The target is an HTH psq-type domain-containing protein from Vibrio.

Target sequence: MLQKRTSGRPASDDKTIFAVYDQAKTYTNVSVAKQNGISLSTVSRFKRIVKNDPDRFQEYMTKEEYAVLKYKKDIKGK

Starting antibody Fv, numbered sequentially along each chain: VH: QVQLQQSGPDVVRPGVSVKISCKGSGYSFTDYEMHWVKQSHAKSLEWIGVIYPGSGDTKYNQKFKGKAAITVDKSSSTAYLELARLTSEDSAIYYCASVSDLTEFQYWGQGTSVTVSS VL: DIVLTQSPATLSVTPGDSVSLSCRASQTIGMGLHWYQQKSHESPRLLIKYISFLDSGIPSRFSGSGSGTDFTLSINSVETEDFGMYFCQQDLDLPFTFGAGTKLELK

Backbone model:
């Protein structure tokens, strides 16, 4: 499998995005940012990415969590 | 260790306004909506409305439009419920409640009793 | 508004009994049905979210089931700390609404 790299910093992958989202359920955004070496705005952005696209992150979720996020997205989309 | 701490009880005369506070701690205050719920006696729960503290946007139960005003002070992580022109029908316990992810009420304040007495 | 009708209004039991509390919605509400416990002089406490998912720290003797318009909260082997009021709540449509509650009390 070839790893693509154009220049600079590698882009965040889905596993990293989900890990930040998952930590933020329990800890403040400030604590999560510090723990992961990222900005507060990045924490907020990752949380939004997961909530807006639960299908993309389904493999990292329990069936319960996926069903809840899917439901919440569906009622928000109405 | 999410905590919602409400202001103390109010006993007021009819016709005045009251403003109830709800201070949130232990979480990212601006990321979660804050709801207000009225309990007029031990069994009757009514949803008043919601504020989204990040944007300041609000939505109200139509029943409480003109009666209730929900605001927030982001700098103090405090939400407010103002009740206008109080009558005896407004005597109740008022709760603030926050969601765990968006919609279910996982965290509740201790309640603020408002008593309207002539 | 979506009306939630809880029955019975009062349920008198002995500790160790297993019970079921009913919540019926005036229209289908999807997954958006939650259950709260309220003991005397306390705030409501979330028990079950999205029909059947126990909130963190809730004992496994509590369970939720149902679909469409008919929902049930079950308590397997009631304990003395379980006495109090139980409310269902829907979050599908605004305004959010609650049932009138079922009182669980000692026989």
């Amino acid at each position: 499998m070839l790893q693509k790299r154009t220049s600079g910093r590698p882009a965040s992958d889905d596993k990293t995005i989900f890990a930040v989202y998952d930590q933020a359920k329990t800890y403040t955004n400030v604590s999560v940012a510090k723990q992961n070496g990222i900005s507060l705005s990045t924490v907020s952005r990752f949380k939004r990415i997961v909530k807006n696209d639960p299908d993309r992150f389904q493999e990292y979720m329990t069936k319960e969590e996926y069903a809840v996020l899917k439901y919440k997205k569906d009622i928000k989309g109405k | 260790q999410v905590q919602l701490q409400q202001s103390g009880p109010d006993v007021v005369r009819p016709g005045v306004s009251v403003k109830i506070s709800c201070k949130g701690s232990g979480y990212s205050f601006t990321d979660y909506e804050m709801h207000w719920v009225k309990q007029s006696h031990a069994k009757s729960l009514e949803w008043i409305g919601v504020i989204y503290p990040g944007s300041g946007d609000t939505k109200y139960n139509q029943k409480f439009k003109g009666k209730a005003a929900i605001t927030v002070d982001k700098s103090s992580s405090t939400a407010y419920l103002e009740l206008a022109r109080l009558t005896s029908e407004d005597s109740a316990i008022y709760y603030c409640a926050s969601v765990s992810d968006l919609t279910e009420f996982q965290y509740w304040g201790q309640g603020t009793s408002v008593t309207v007495s002539s | 508004d979506i009306v939630l009708t809880q029955s019975p209004a009062t349920l008198s039991v002995t500790p160790g009994d297993s019970v079921s509390l009913s919540c019926r919605a005036s229209q289908t509400i999807g997954m958006g049905l939650h259950w709260y416990q309220q003991k005397s002089h306390e705030s409501p406490r979330l028990l079950i979210k999205y029909i059947s998912f126990l909130d963190s720290g809730i004992p496994s003797r509590f369970s939720g089931s149902g679909s469409g318009t008919d929902f049930t909260l079950s308590i397997n082997s009631v304990e003395t700390e379980d006495f109090g009021m139980y409310f269902c709540q829907q979050d599908l449509d605004l305004p959010f609404t609650f049932g009138a509650g079922t009182k669980l009390e000692l026989k």

All structures and effects on binding described here are computed, not measured, and reflect how a structure prediction model judges the interface.

## Mutant 1

The first mutant is L:I29W/L:M31Y (L: and H: mark the antibody's light and heavy chains; target residues have no prefix). In CDR-L1, L:Ile29 only grazes Tyr71, while L:Met31 rests against Ala67 and Tyr71 on a target helix.

The pair is predicted to be severely damaging, so the starting design remains the template. No reliable binding pose emerges. Two large rings may crowd the helix, but neither substitution can be blamed alone.

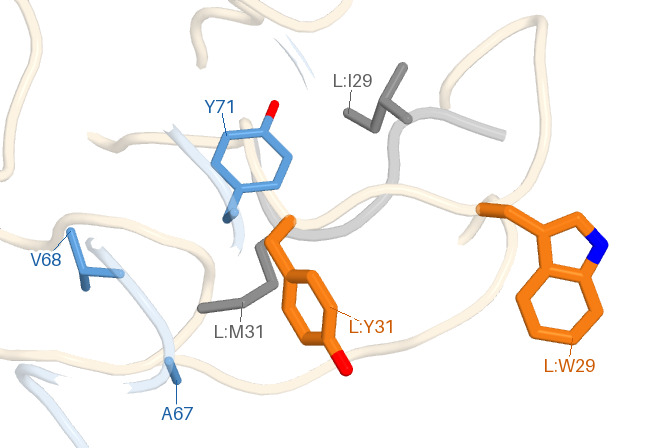
L:I29W/L:M31Y overlaid on the template pose near Ala67, Val68 and Tyr71, with old side chains gray, new ones orange and target residues blue. Each close-up shows one of several predicted models, with close polar atoms joined by dashes; the text counts only contacts that most of the models share.

## Mutant 2

L:Y50M/L:F53L replaces two aromatic residues in CDR-L2. L:Tyr50 lies against Val68 and Tyr71, and L:Phe53 against Glu64 and Val68.

The prediction is that this is highly damaging, and the antibody can no longer be placed with confidence. Both replacements are hydrophobic, which suggests that this patch also requires a particular shape, perhaps a flat ring.

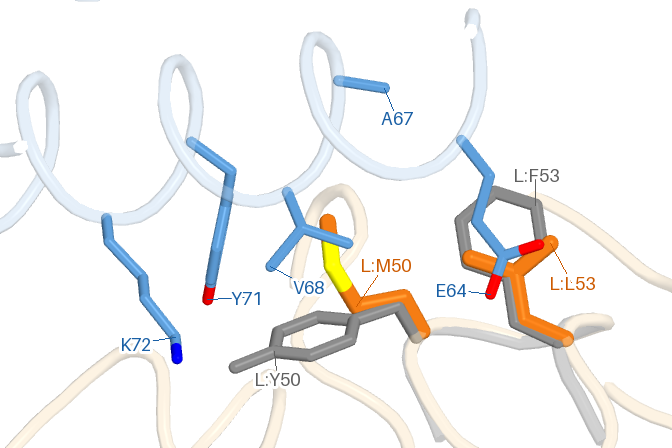
L:Y50M/L:F53L overlaid on the template pose beside Glu64, Val68 and Tyr71.

## Mutant 3

L:F53L/L:D91Q again removes the ring covering Glu64 and Val68, and also changes the CDR-L3 aspartate that hydrogen-bonds to Tyr71.

This mutant is predicted to be strongly damaging. It yields no trustworthy pose. Glutamine, being longer and neutral, may fail to reproduce the aspartate's bond, although the leucine could equally be responsible.

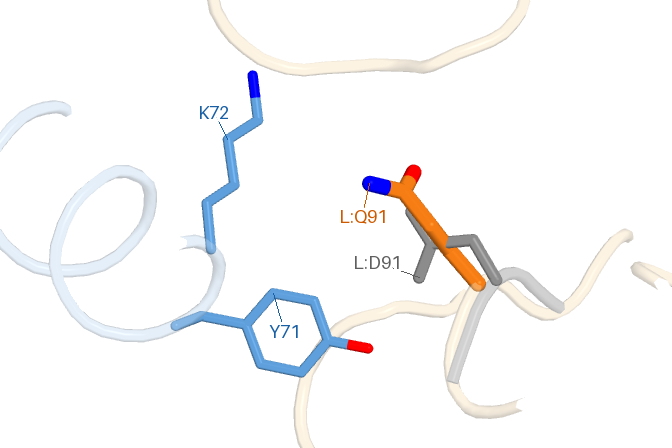
L:D91Q superimposed on the template pose near Tyr71 and Lys72.

## Mutant 4

In H:L102S/L:M31S, serines replace H:Leu102 of CDR-H3, which brushes Lys72, and L:Met31, which contacts Ala67 and Tyr71.

Together they are predicted to be very damaging, leaving the binding mode uncertain. A plausible cause is the loss of nonpolar surface that could be buried against the target.

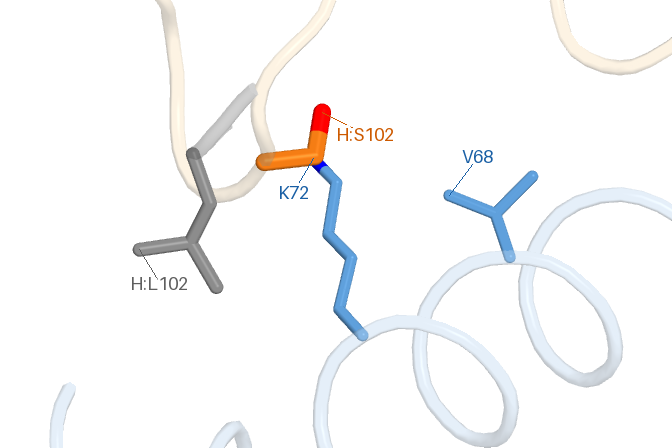
H:L102S overlaid on the template pose near Val68 and Lys72.

## Mutant 5

H:D101Q/L:Y50S neutralizes a CDR-H3 aspartate in marginal contact with Tyr21, Lys51 and Lys72, and removes the ring lying against Val68 and Tyr71.

A severely damaging effect is predicted, with no dependable pose. Losing a negative charge near lysines may weaken attraction, and serine is probably too small to fill the tyrosine's place.

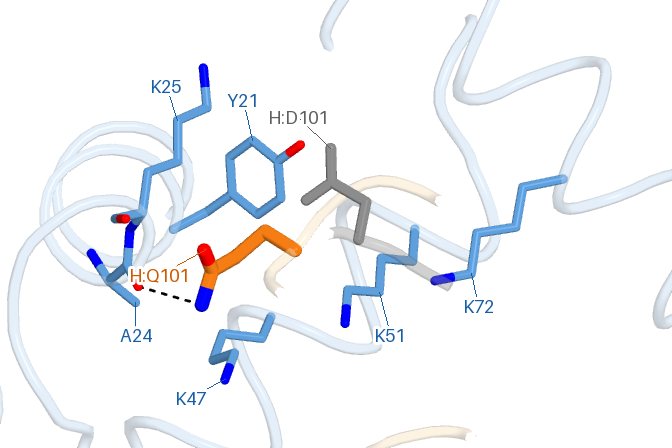
H:D101Q with Tyr21, Lys51 and Lys72.

## Mutant 6

H:Y32S/L:Y50R exchanges two tyrosines. H:Tyr32 in CDR-H1 lightly touches Ala24 and Lys47, while L:Tyr50 covers Val68 and Tyr71.

The combination is predicted to be highly damaging, and its contacts cannot be assigned. Arginine retains bulk but brings positive charge to a nonpolar patch near Lys72, a likely mismatch. The serine's share is unknown.

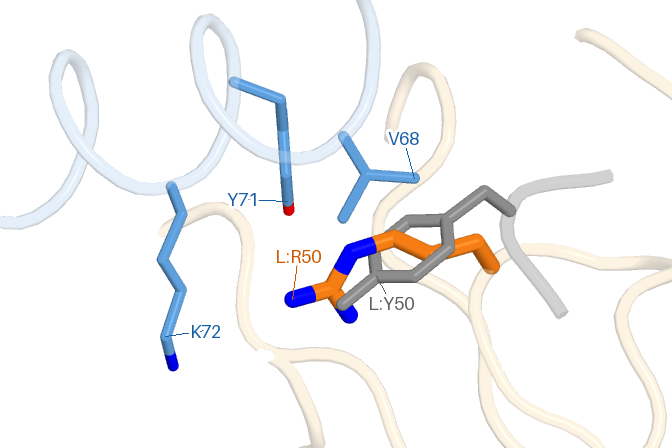
L:Y50R beside Val68, Tyr71 and Lys72.

## Mutant 7

H:T103S/H:E104S shortens adjacent CDR-H3 residues, each of which makes only glancing contact with Lys72.

The change is predicted to be advantageous, and this mutant becomes the template. H:Ser103 forms a backbone hydrogen bond with Lys72, whereas H:Ser104 has no persistent contact. Elsewhere, L:Met31 gains packing against Val68 and L:Leu92 a backbone bond with Tyr71, while the hydrogen bonds linking H:Ser28 to Asn29 and L:Gly32 to Tyr71 are lost. Smaller side chains may let the loop settle around Lys72.

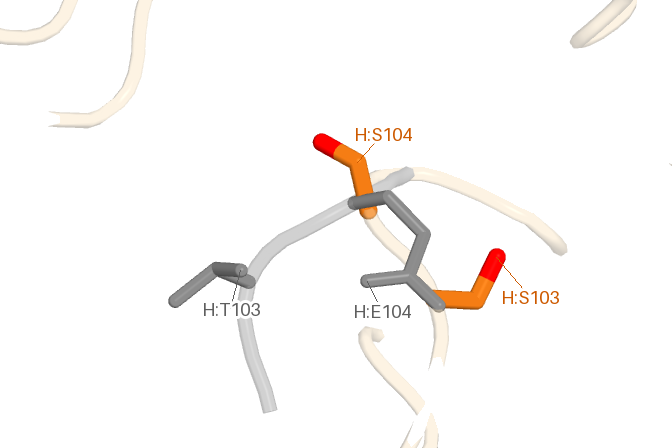
H:T103S/H:E104S with the previous binder overlaid on the new pose and no target residue near enough to draw.

## Mutant 8

H:F105M/L:L92Y alters both third CDRs. H:Phe105 has no stable target contact, while L:Leu92 leans on Tyr71 and shares a backbone hydrogen bond with it.

Predicted to be advantageous, the pair is carried into the template. L:Tyr92 now makes its backbone bond with Lys78, and H:Met105 still lacks a lasting contact. The benefit may come from repositioning CDR-L3, from an indirect effect on CDR-H3, or both.

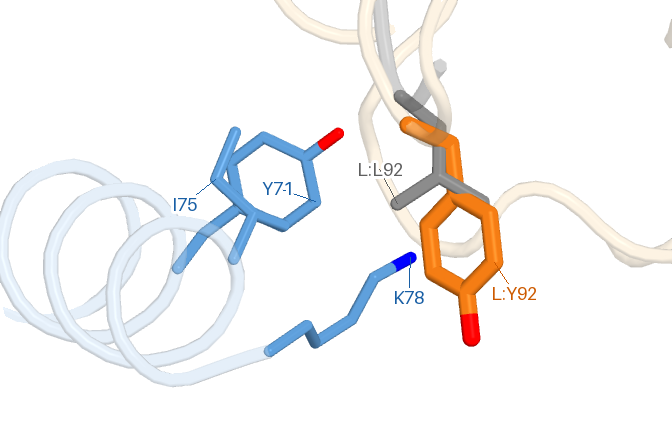
L:L92Y with Tyr71, Ile75 and Lys78.

## Mutant 9

L:G32W/L:Y50W introduces two tryptophans. In the current template, L:Gly32 again has its backbone bond with Tyr71, and L:Tyr50 still meets Val68 and Tyr71.

The result is predicted to be severely damaging, and no credible pose is found. Position L:50 stays aromatic, but there may be too little room around Tyr71 for one or both indole rings.

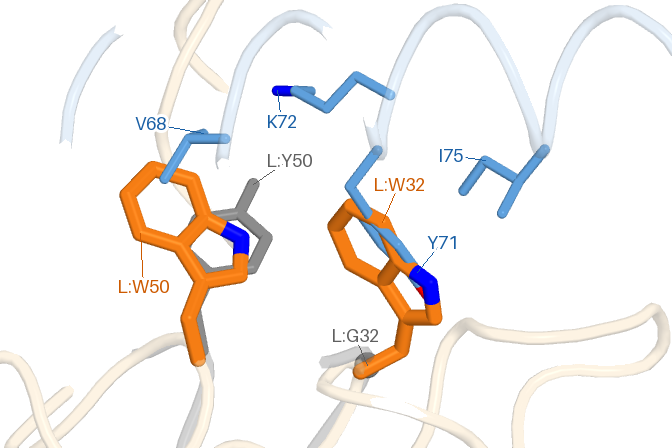
L:G32W/L:Y50W superimposed on the template pose near Val68, Tyr71 and Ile75.

## Mutant 10

H:Y32F/L:F53M removes the hydroxyl of H:Tyr32, a residue now hydrogen-bonded to Lys47, and replaces the ring contacting Glu64 and Val68.

These substitutions are predicted to be tolerated, with no clear gain, so the template is unchanged. H:Phe32 disengages from the target, while L:Met53 preserves the packing. The bond to Lys47 appears dispensable, and flexible methionine seems able to cover the phenylalanine's patch.

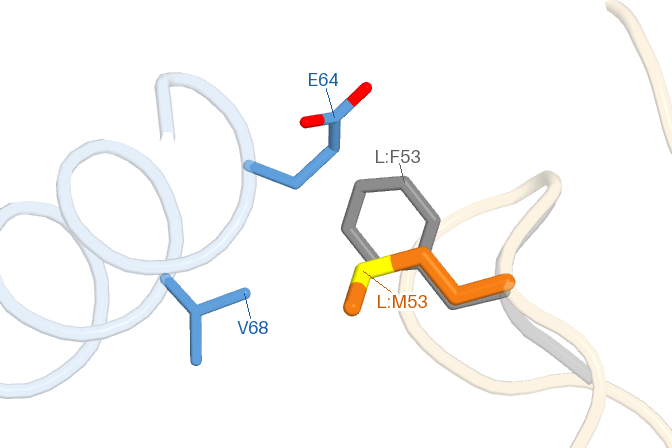
L:F53M beside Glu64 and Val68.

## Mutant 11

L:F53V/L:D93E shortens the side chain resting on Glu64 and Val68 and lengthens the CDR-L3 aspartate that forms a salt bridge with Lys78.

This mutant is predicted to be damaging and is set aside. Neither new residue holds a contact. H:Asp31 gains hydrogen bonds with Ser44 and Lys51, and H:Tyr52 meets Lys76, but H:Ser100 and H:Asp101 lose their backbone bonds with Lys72. Valine may be too short to reach the helix, allowing the antibody to shift.

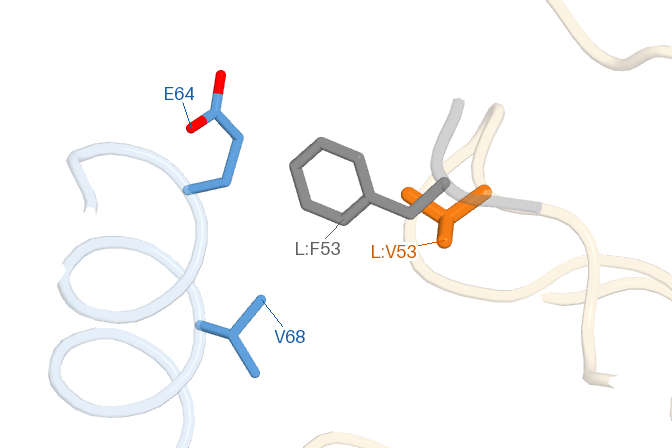
L:F53V with Glu64 and Val68.

## Mutant 12

H:D101K/L:Y50H reverses the charge of H:Asp101, which now packs against Lys51, forms a salt bridge with it and makes a backbone bond with Lys72. It also shrinks the ring over Val68 and Tyr71.

The predicted effect is strongly damaging, and the pose is unresolved. Repulsion between lysines is a reasonable explanation, though the smaller, polar histidine may also pack poorly.

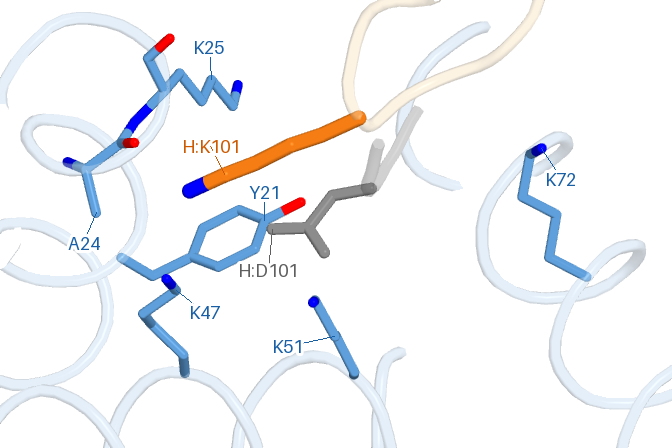
H:D101K among Lys25, Lys47, Lys51 and Lys72.

## Mutant 13

H:D101S/L:G32S changes the same aspartate, the partner of Lys51 and Lys72, together with the glycine that bonds to Tyr71.

The two serines are predicted to be very damaging. H:Ser101 keeps the Lys72 backbone bond but loses Lys51, while H:Ser100 and H:Ser103 release Lys72 and L:Met31 leaves Ala67. L:Ser32 keeps its backbone bond, and both it and L:Met31 add hydrogen bonds to Tyr71. L:Lys49 also pairs with Glu64, and L:Phe53 reaches Ala67. These light-chain gains apparently cannot offset a loosened CDR-H3.

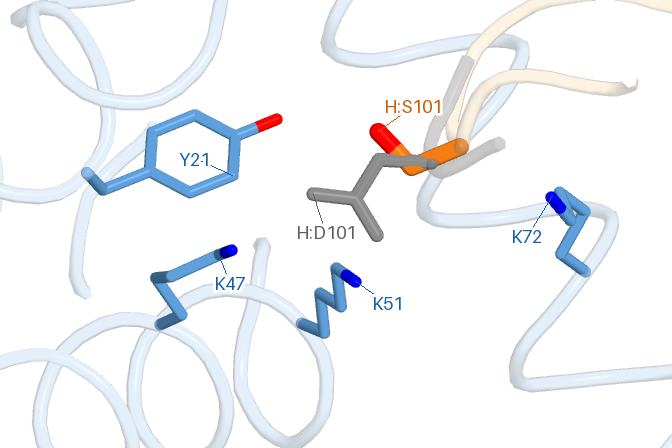
H:D101S near Tyr21, Lys47, Lys51 and Lys72.

## Mutant 14

H:S28T/L:D93E adds one carbon at each site. In this template, H:Ser28 of CDR-H1 touches and hydrogen-bonds to Asn29, and L:Asp93 pairs with Lys78.

The mutant is predicted to be tolerated, but does not displace the template. H:Thr28 only skims the target's Thr28 and Asn29, and L:Glu93 loses the salt bridge. Both original contacts therefore seem minor, which points toward L:F53V as the main liability in mutant 11.

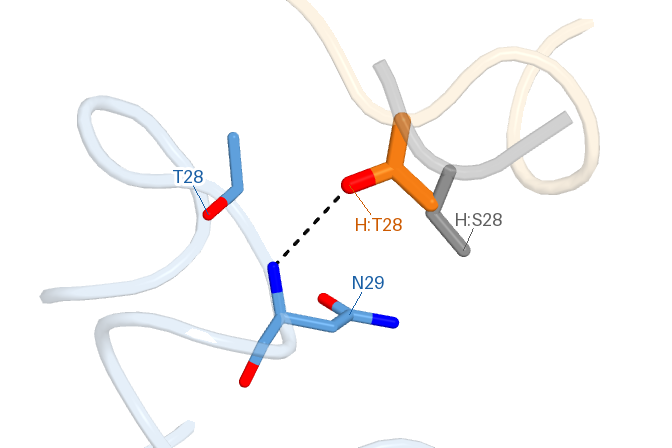
H:S28T beside the target's Thr28 and Asn29.

## Mutant 15

H:L102P/L:Y92K replaces a leucine now nestled among Lys25, Glu65, Val68 and Leu69, and the tyrosine that shares a backbone bond with Lys78.

This pairing is predicted to be severely damaging. H:Pro102 merely grazes Val68 and Lys72, and L:Lys92 sits near the like charge of Lys78. Lys72 gains a salt bridge with H:Asp101 and packing with L:Tyr50, but loses its backbone bonds with H:Ser100 and H:Asp101. Lost packing, proline's backbone constraints and charge repulsion may all contribute.

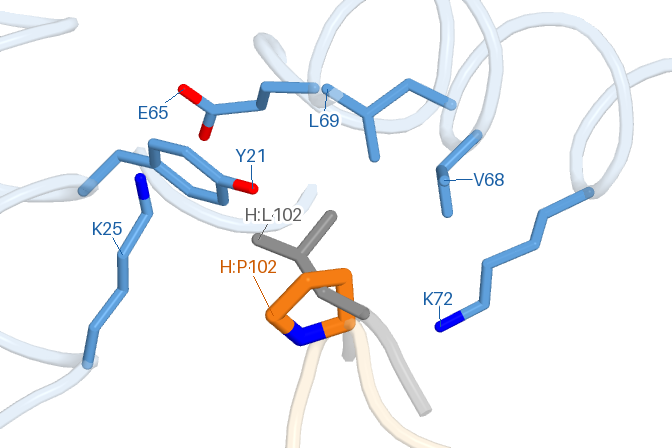
H:L102P with Lys25, Glu65, Val68, Leu69 and Lys72.

## Mutant 16

H:S28T/H:S100T adds methyl groups to two serines, the first bonded to Asn29 and the second making a backbone bond with Lys72.

The substitutions are predicted to be advantageous, and both enter the template. H:Thr28 retains only slight contact with Asn29 and H:Thr100 keeps the existing bond, so the contacts do not explain the gain. Since H:S28T brings no evident benefit in mutant 14, a branched residue at H:100 may be steadying CDR-H3, but it is not tested alone.

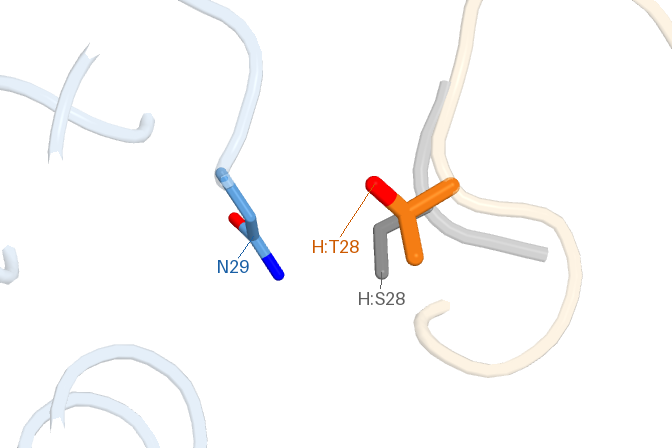
H:S28T next to Asn29.

## Mutant 17

H:D31E/L:Y50Q extends the CDR-H1 aspartate that hydrogen-bonds to Asn29 and forms a salt bridge with Lys47, and replaces the tyrosine on Val68 and Tyr71.

A highly damaging outcome is predicted, with no convincing pose, and the template stands. Glutamate preserves the charge but may misplace it, and glutamine probably cannot reproduce the ring's packing.

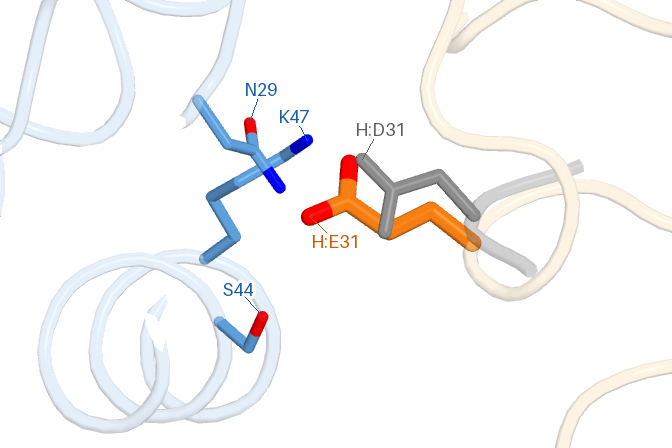
H:D31E overlaid on the template pose near Asn29, Ser44 and Lys47.

## What the target wants from a binder

The best design is mutant 16, which carries H:S28T/H:S100T/H:T103S/H:E104S/H:F105M/L:L92Y. Together these are predicted to be strongly advantageous over the start, although the interface is modelled with only moderate confidence.

Final sequence: VH: QVQLQQSGPDVVRPGVSVKISCKGSGYTFTDYEMHWVKQSHAKSLEWIGVIYPGSGDTKYNQKFKGKAAITVDKSSSTAYLELARLTSEDSAIYYCASVTDLSSMQYWGQGTSVTVSS VL: DIVLTQSPATLSVTPGDSVSLSCRASQTIGMGLHWYQQKSHESPRLLIKYISFLDSGIPSRFSGSGSGTDFTLSINSVETEDFGMYFCQQDYDLPFTFGAGTKLELK

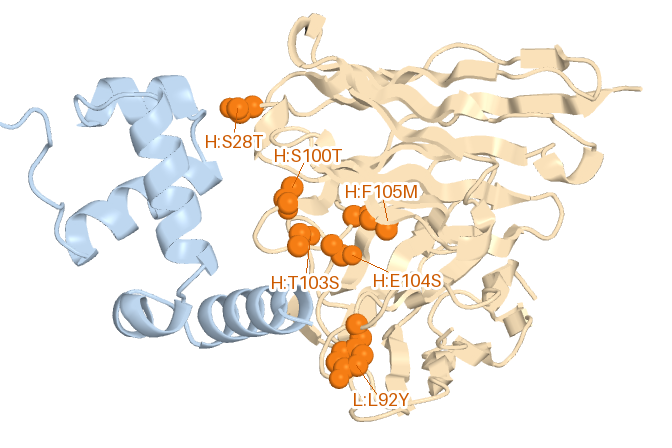
The final complex, with the target pale blue, the binder pale orange and side chains that differ from the start as orange spheres.

On the heavy chain, the predictions favor acidic residues facing lysines: H:Asp101 at Lys51 and H:Asp31 at Lys47. They also favor a hydrophobic H:Leu102 against Val68 and Leu69, in a loop whose small polar residues, H:Thr100 and H:Ser103, join H:Asp101 in backbone bonds with Lys72.

On the light chain, they favor a close fit around Val68 and Tyr71, with flexible, nonpolar L:Met31, aromatic L:Tyr50, hydrogen-bonding L:Asp91, and phenylalanine or methionine at L:53. L:Tyr92 and L:Asp93 engage Lys78, though the salt bridge appears optional.

The predictions disfavor positive charge near the target's lysines, bulky additions to CDR-L1, a short side chain at L:53 and disruption of the CDR-H3 backbone bonds. Every mutant that replaces L:Tyr50 is predicted to be severely damaging, making it the clearest residue to keep. Because all substitutions are tested in pairs, each single-position preference remains an inference.